Antibody Fv variants against the DNA transformation protein TfoX

The target is the DNA transformation protein TfoX from Pseudomonadota, or possibly one domain of it. The site is a set of strands and adjoining loops, where methionines and aromatic side chains lie alongside arginines and lysines.

Target sequence: MVSEYIEYLKEAFAEFGEIRARKMFGGYGLYHDDVMIGLVAEDTLYLKVDSETVSCFEERGLSQFMYPKGQKMVGMSYYQAPEEALEDPSEMCHWATLAYGAALRSRQ

Starting Fv: VH: QVQLQESGPGLVKPSQTLSLTCSFSGFTEDFFFSGWGWIRQPSGKGLEWLALILYNGKTYYNPSLKSRLTISKDTSKNQVSLKITSVTAADTAVYFCARHIEFAFRYWGQGTLVTVSS VL: DIQMTQSTSSLSASVGDRVTITCRASQRIDGYLAWYQQKPGKAVKLLIYYASSLQSGVPSRFSGSGSGTDYTLTISSLQQEDFATYFCQQDYSDSATFGQGTKLEIK

Predicted structure:
Amino acid sequence: MVSEYIEYLKEAFAEFGEIRARKMFGGYGLYHDDVMIGLVAEDTLYLKVDSETVSCFEERGLSQFMYPKGQKMVGMSYYQAPEEALEDPSEMCHWATLAYGAALRSRQ
Amino acid sequence: QVQLQESGPGLVKPSQTLSLTCSFSGFTEDFFFSGWGWIRQPSGKGLEWLALILYNGKTYYNPSLKSRLTISKDTSKNQVSLKITSVTAADTAVYFCARHIEFAFRYWGQGTLVTVSS
Amino acid sequence: DIQMTQSTSSLSASVGDRVTITCRASQRIDGYLAWYQQKPGKAVKLLIYYASSLQSGVPSRFSGSGSGTDYTLTISSLQQEDFATYFCQQDYSDSATFGQGTKLEIK
Repeated sequence: MVSEYIEYLKEAFAEFGEIRARKMFGGYGLYHDDVMIGLVAEDTLYLKVDSETVSCFEERGLSQFMYPKGQKMVGMSYYQAPEEALEDPSEMCHWATLAYGAALRSRQ
Repeated sequence: QVQLQESGPGLVKPSQTLSLTCSFSGFTEDFFFSGWGWIRQPSGKGLEWLALILYNGKTYYNPSLKSRLTISKDTSKNQVSLKITSVTAADTAVYFCARHIEFAFRYWGQGTLVTVSS
Repeated sequence: DIQMTQSTSSLSASVGDRVTITCRASQRIDGYLAWYQQKPGKAVKLLIYYASSLQSGVPSRFSGSGSGTDYTLTISSLQQEDFATYFCQQDYSDSATFGQGTKLEIK
């Protein structure tokens, strides 16, 4: 069953383009054009970043997706989406475009 | 190069605890929602999923066996372990570990035979 | 729990034949289906994930299709090395389940 949060996100991405949420163990992967641009864990959206875009997220104090690995916490290249992107489709279009670019560059 | 290798006791007596270890190498760290699983196959029979442990430690178990199973991961040793309590002859099987990534068990070990016999 | 049924337990075919193997889920699994190949004495090998996506390194004669509850694996021109047992597996629920397997034998 698709979560209410996932259905909400499809509306938030409306100006960016079509997204597909694919269920995984532990959450959802969000895909555009068969490229994973984000993930959802515990009803929180995280967007793909790379070295060209990560400063945009860090400047706003947005949290990196972290998981435990042994006794250490390890970050993935995904950062929490800013609140305004969740509330305004034109804002989400900007942030999703950054995420899509980062995802395409990671494929080289 | 991705590698998974199971190791186990070969022979276990009924009512004892079966312990299995999977050693893995060659996996990159940038895997979201990835995990390690255990699947078994009794001689001449099909595949039966047992358990999965995710990168963040969350565990999933075959509900028909859940009370007897414990899966754990030791990332400092690159190992995943499975324990099965109170074994019987029905637990005799080849045991496989496998890496789960995006919708499938993508990489499998060669399997290790465990026989439960007096 | 989602049951996976492969109604054919064994299938005889000749090299060069087009072969289809079917798998049915007890409820909709929305394409979360994988196909695996197992040969005696060898590790299990992933062929198809997400119903129709070909795993890297798998020959293009293998293809997957289906939706909802009904899925198929197709081998377009059977090769000598394709004689094996084939399993489907649903990845939709928190409890992965496999079909019983279909053994493909030389006719």

The structures and outcomes here are all predictions, with no binding experiment behind them. Binder residues are marked HC or LC for the heavy or light chain, and unmarked residues belong to the target. Numbering runs sequentially along each chain, following no antibody scheme. Each trial is built on the current lead, initially the starting Fv.

The first trial, HC F103V + LC Y50K, shows about the same predicted affinity as the start. HC Phe103 in CDR-H3 lies against Arg22 and Met24, whereas valine makes no lasting contact. In CDR-L2, lysine replaces a ring resting on Arg22 with a like charge nearby, and HC Glu102 also loses its hydrogen bond to Tyr31. The contacts do not explain why this costs so little. Neither change is kept.

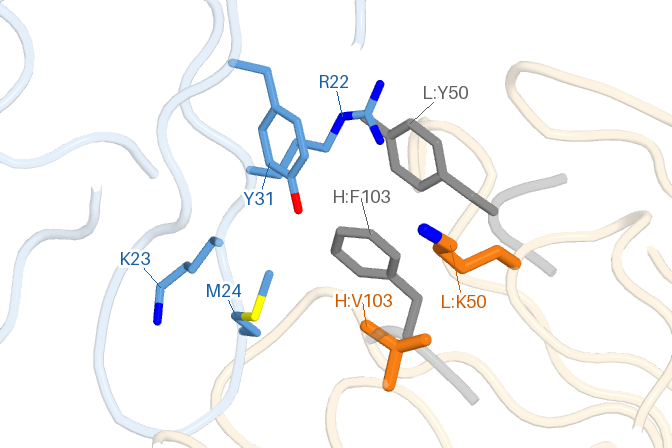
HC F103V + LC Y50K beside Arg22, Lys23, Met24 and Tyr31, with old side chains gray, new ones orange and target residues blue. The close-ups each come from a single predicted structure, whose polar contacts are dashed; some don't hold up in repeat predictions, and the text doesn't count them.

Variant HC F31P comes out essentially unchanged in computed affinity. This CDR-H1 phenylalanine only grazes Met76, so there is probably little to lose when proline gives up that contact. HC Asp30 gains a salt bridge to Lys69 and HC Phe32 reaches Phe65, without net benefit, and the current lead stands.

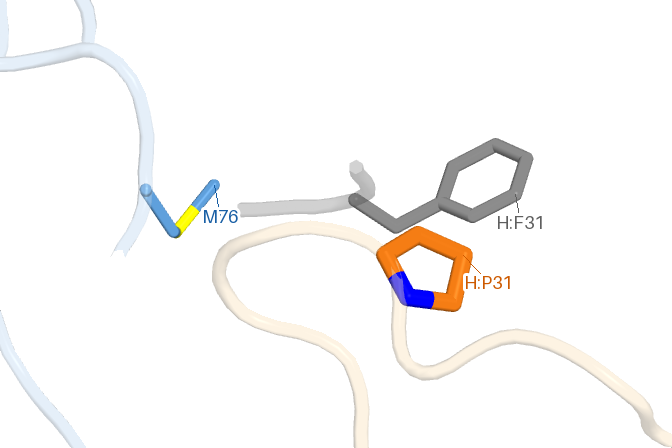
HC F31P near the target's Met76.

HC F32P is predicted to outperform the current lead by a wide margin. The CDR-H1 phenylalanine sits on a hydrophobic patch formed by Met24, Met36, Leu39, Met76 and Tyr78, and proline keeps all of these but Met24. HC Phe33 now reaches Phe25 and HC Phe103 reaches Tyr31, while LC Tyr32 leaves Arg22 and LC Asp94 loses its salt bridge to Lys23. Proline restricts the backbone, so it may hold the loop in a suitable shape while still offering the patch a nonpolar ring. The change is carried forward.

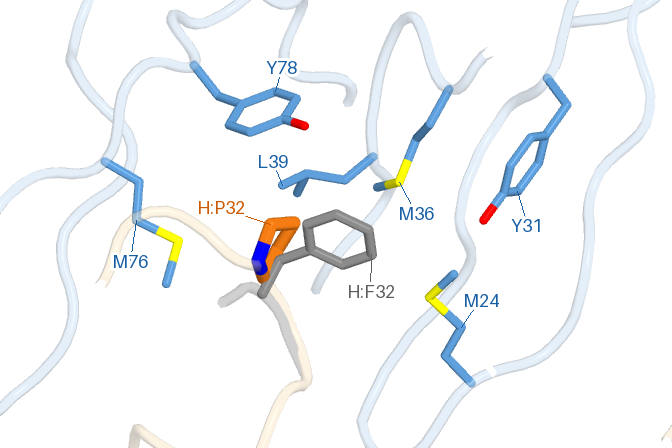
HC F32P among Met24, Tyr31, Met36, Leu39, Met76 and Tyr78.

With LC Y92G, the binder is expected to grip the target about as well as before. The CDR-L3 tyrosine makes a backbone hydrogen bond to Lys23, whereas glycine merely brushes Phe25. LC Ser93 settles against Lys23 and HC Tyr60 bonds to the Gly26 backbone, perhaps offsetting that loss and the contacts that HC Phe33 and HC Asn56 give up with Phe25 and Pro68. The tyrosine stays.

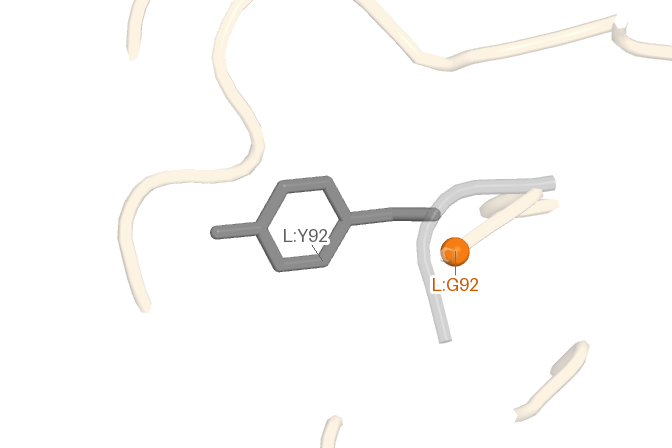
LC Y92G, with no target residue near enough to draw.

When HC F103E + LC Y32N is modelled, the complex is stabilized. The CDR-H3 glutamate still lies along Arg22 and Met24, giving up the ring's contact with Tyr31 but adding a salt bridge to Arg22. In CDR-L1, asparagine keeps the tyrosine's hydrogen bond to the Lys23 backbone without its packing. Nearby, LC Tyr50 meets Arg20 and LC Asp91 meets Phe25. An acid facing this basic stretch is a plausible source of the gain, though neither change is tested alone. Both enter the current lead.

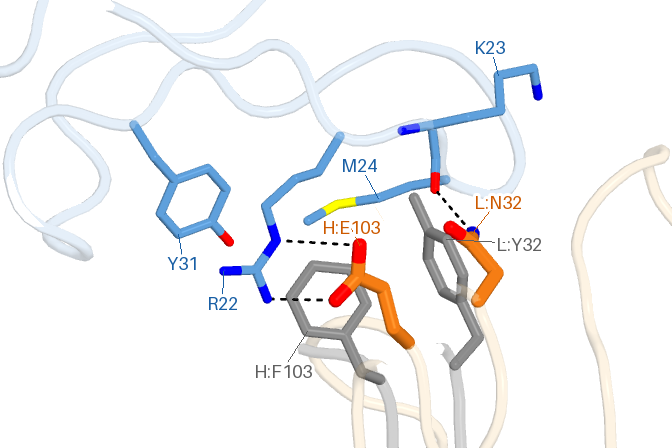
HC F103E + LC Y32N beside Arg22, Lys23, Met24 and Tyr31.

Compared with the current lead, the binder carrying HC H100E + LC D91H shows a large loss of predicted affinity. HC His100 in CDR-H3 and LC Asp91 in CDR-L3 both touch Phe25. The new LC histidine maintains its contact, but the HC glutamate does not. Farther off, HC Asp30 abandons Tyr67 and Lys69 for Lys48 and Ser77. A carboxylate may be a poor substitute for a ring beside Phe25, but the two changes cannot be separated, and both are dropped.

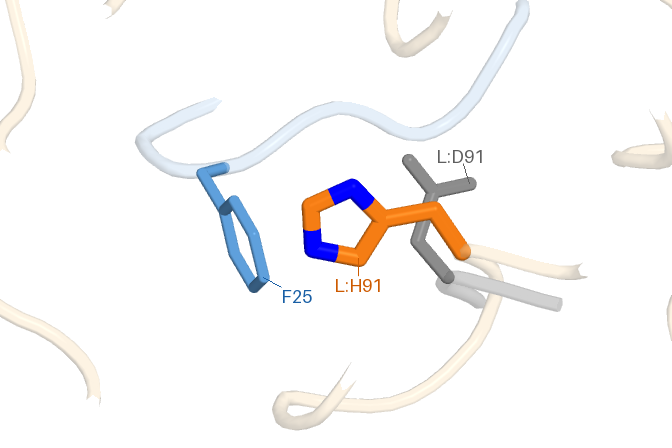
LC D91H beside the target's Phe25.

For variant LC D94F, the calculation gives a loss in affinity. In the current lead this CDR-L3 aspartate again forms a salt bridge with Lys23. Phenylalanine exchanges it for packing against Lys23, Met24 and Phe25. It touches more of the target yet fares worse, which suggests that the charge pair is worth more here than added nonpolar surface. The aspartate is retained.

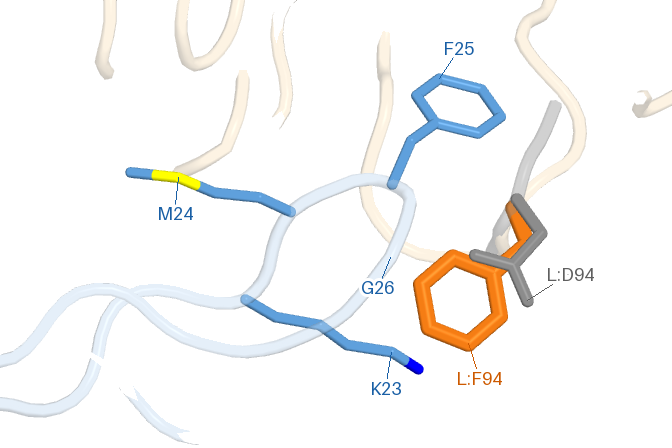
LC D94F beside Lys23, Met24, Phe25 and Gly26.

HC L52Y + HC L54G falls short of the current lead in the prediction. Both CDR-H2 leucines rest against Phe25. Tyrosine preserves the contact at HC position 52, but glycine at HC position 54 has no side chain to offer, and HC Glu102 displaces HC Glu103 as a partner of Met24. Either the thinner cover over Phe25 or the bulkier tyrosine could be responsible. The pair is set aside.

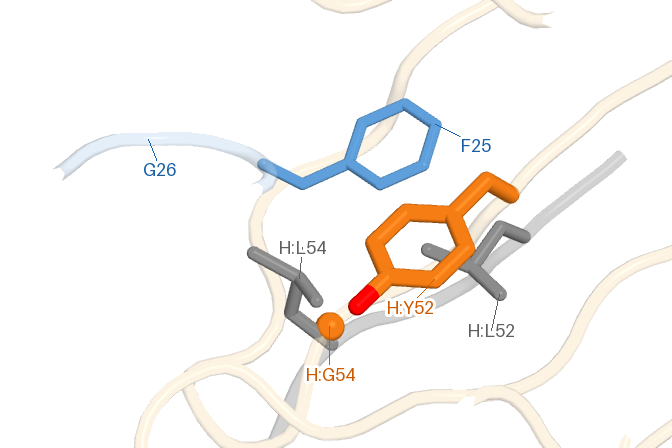
HC L52Y + HC L54G beside Phe25 and Gly26.

With HC F31A, the modelled hold on the target is about the same. Alanine skims Met76 just as phenylalanine does, and LC Tyr50 slips away from Arg20. Together with the earlier proline, this implies that the large ring contributes little at this CDR-H1 position in these backgrounds. The current lead is unchanged.

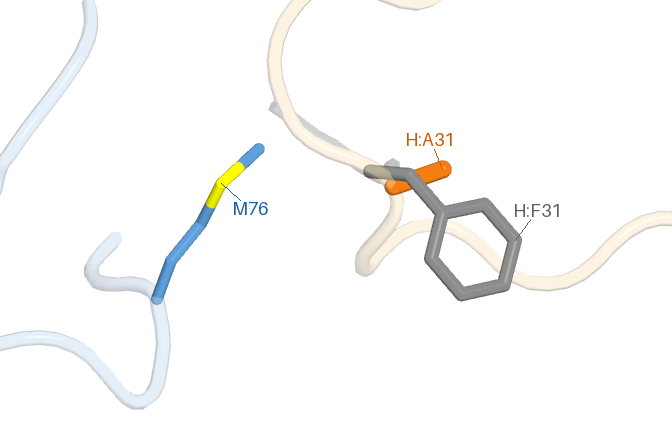
HC F31A near the target's Met76.

Modelling HC L52Y + LC D91L gives a less stable complex. The tyrosine again stays on Phe25, while the CDR-L3 leucine extends the aspartate's contact with Phe25 to Lys23 and Met24. Across the interface, however, HC Asp30 loses its hydrogen bond to Tyr67, HC Pro32 leaves Met36 and the framework residue HC Thr75 leaves Lys69. Extra light-chain packing may come at the expense of the heavy chain's fit. Both variants containing HC L52Y fare worse, but neither isolates it. Nothing is carried forward.

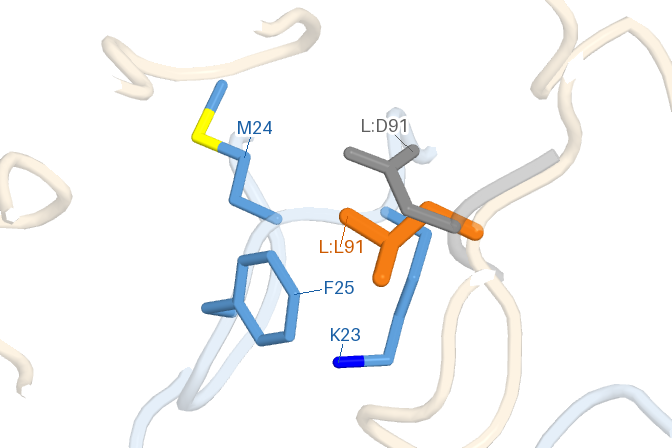
LC D91L beside Lys23, Met24 and Phe25, with the old binder superimposed on the new pose.

The binder carrying HC N56L + LC N32D has lower predicted affinity than the current lead. In CDR-H2, leucine trades the asparagine's contact with Pro68 for Phe65 and Tyr67. In CDR-L1, aspartate loses the hydrogen bond to the Lys23 backbone, possibly because it cannot donate one as asparagine and tyrosine can. HC Asp30 also swings from Tyr67 and Lys69 to Lys48 and Ser77, so the cost may be shared. Neither change is adopted.

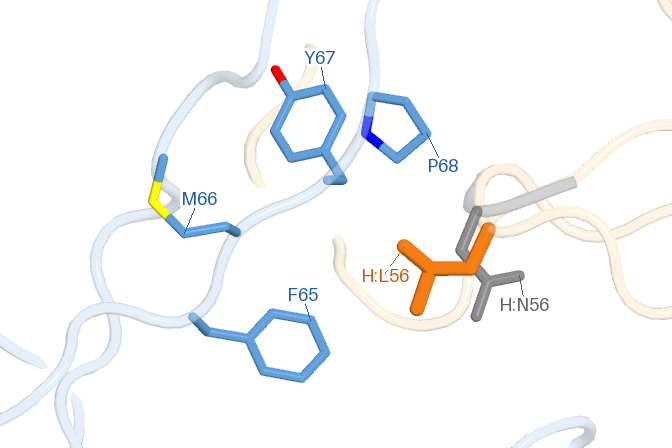
HC N56L beside Phe65, Met66, Tyr67 and Pro68.

Variant HC P32S + LC Y49M registers a drop in computed affinity. Where proline fits against Met36, Leu39, Met76 and Tyr78, the small polar serine hardly reaches them. LC Tyr49, in the framework, has only a glancing contact with Arg22, and methionine has no persistent one. Looser packing on the hydrophobic patch seems the likelier cause, although the pairing leaves that unproven. The current lead stays.

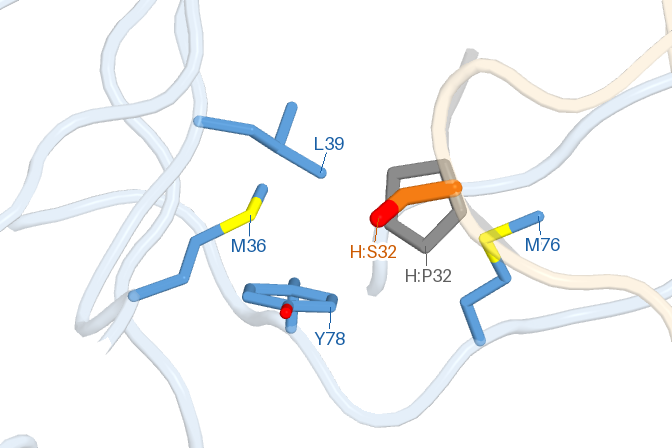
HC P32S facing Met36, Leu39, Met76 and Tyr78.

HC L54I + HC Y55I is predicted to surpass the current lead. In CDR-H2, HC Ile54 keeps the leucine's contact with Phe25, while HC Ile55 retains Tyr67 and lets go of Phe65 and Met76. HC Thr75 exchanges packing on Lys69 for a hydrogen bond to the Gly70 backbone. The contacts alone do not account for the gain, though two beta-branched side chains might steady this segment. Both changes are carried forward.

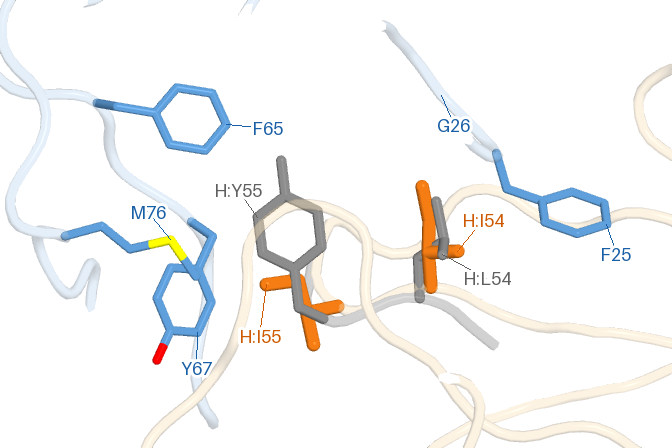
HC L54I + HC Y55I among Phe25, Gly26, Phe65, Tyr67 and Met76.

With HC Y60F, the binder is expected to hold the target about equally well. Removing the hydroxyl from this CDR-H2 ring removes its hydrogen bond to the Gly26 backbone, but phenylalanine still lies against Phe25 and also meets Gly26. HC Trp49 reaches Phe25 and HC Ile55 reaches Met76. The bond appears dispensable, or else the new packing compensates. The tyrosine remains.

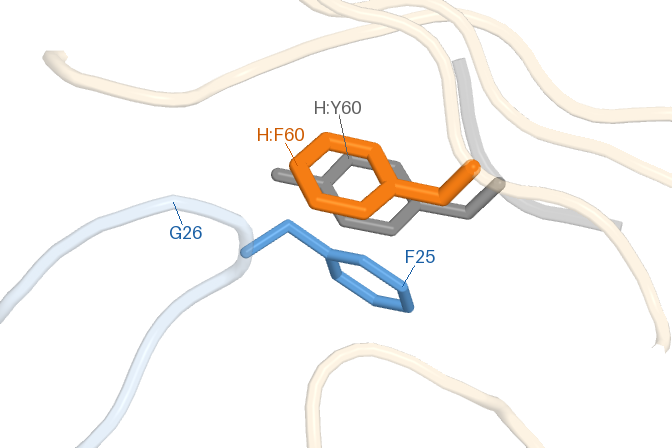
HC Y60F beside Phe25 and Gly26.

When HC I54D + HC I55W is modelled, the complex is strongly destabilized. Aspartate gives up Phe25 and scarcely reaches Gly26, while tryptophan leaves Tyr67 for Gly26 and Phe65. The disturbance extends to CDR-H1: HC Glu29 gains a salt bridge to Lys69, but HC Pro32 loses Met36 and Tyr78, and HC Phe33 loses Ala41. A charge near Phe25 and a bulky neighbour may together unseat the hydrophobic centre of the interface. Both changes are discarded.

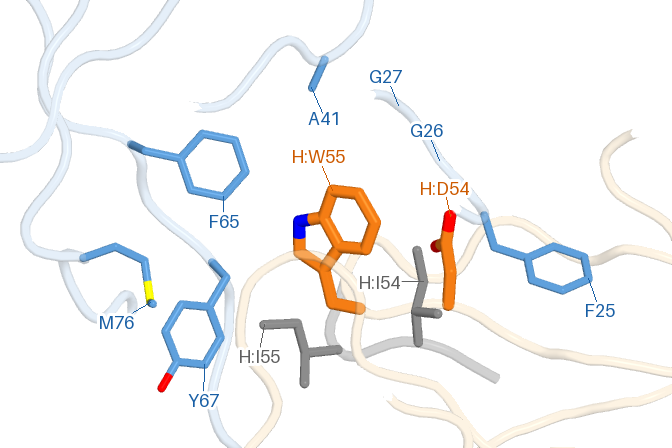
HC I54D + HC I55W among Phe25, Gly26, Ala41, Phe65, Tyr67 and Met76.

The best design overall carries HC F32P + HC L54I + HC Y55I + HC F103E + LC Y32N. It is predicted to bind far better than the start, and its interface is modelled with confidence.

Final Fv: VH: QVQLQESGPGLVKPSQTLSLTCSFSGFTEDFPFSGWGWIRQPSGKGLEWLALIIINGKTYYNPSLKSRLTISKDTSKNQVSLKITSVTAADTAVYFCARHIEEAFRYWGQGTLVTVSS VL: DIQMTQSTSSLSASVGDRVTITCRASQRIDGNLAWYQQKPGKAVKLLIYYASSLQSGVPSRFSGSGSGTDYTLTISSLQQEDFATYFCQQDYSDSATFGQGTKLEIK

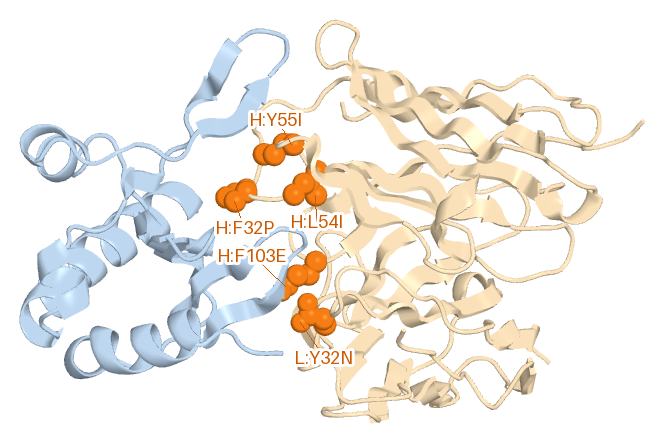
The whole final complex, with the target pale blue, the binder pale orange and side chains that differ from the start as orange spheres.

The predictions favor a binder with a hydrophobic centre and polar partners around it. Proline at HC position 32 suits the patch of Met36, Leu39, Met76 and Tyr78, and gives the only gain traceable to a single change. Next to it, HC Phe33 covers Met24, Tyr28, Leu39 and Ala41, though it is never varied. Phe25 is surrounded by HC Leu52, HC Ile54, HC His100, LC Asp91 and an aromatic ring at HC position 60, and isoleucines are favored as a pair at HC positions 54 and 55. The basic residues are met by acids: HC Glu103 at Arg22, LC Asp94 at Lys23, and the untested LC Asp30 and HC Asp30 at Arg20 and Lys69. The Lys23 backbone appears to prefer a hydrogen-bond donor at LC position 32.

HC position 31 and LC position 92 tolerate the changes tried. The predictions argue against trading the Lys23 salt bridge for an aromatic ring. With less certainty, because these changes come in pairs, they also disfavor new acids at HC positions 54 and 100, glycine at HC position 54, serine at HC position 32, and larger rings such as tyrosine at HC position 52 or tryptophan at HC position 55.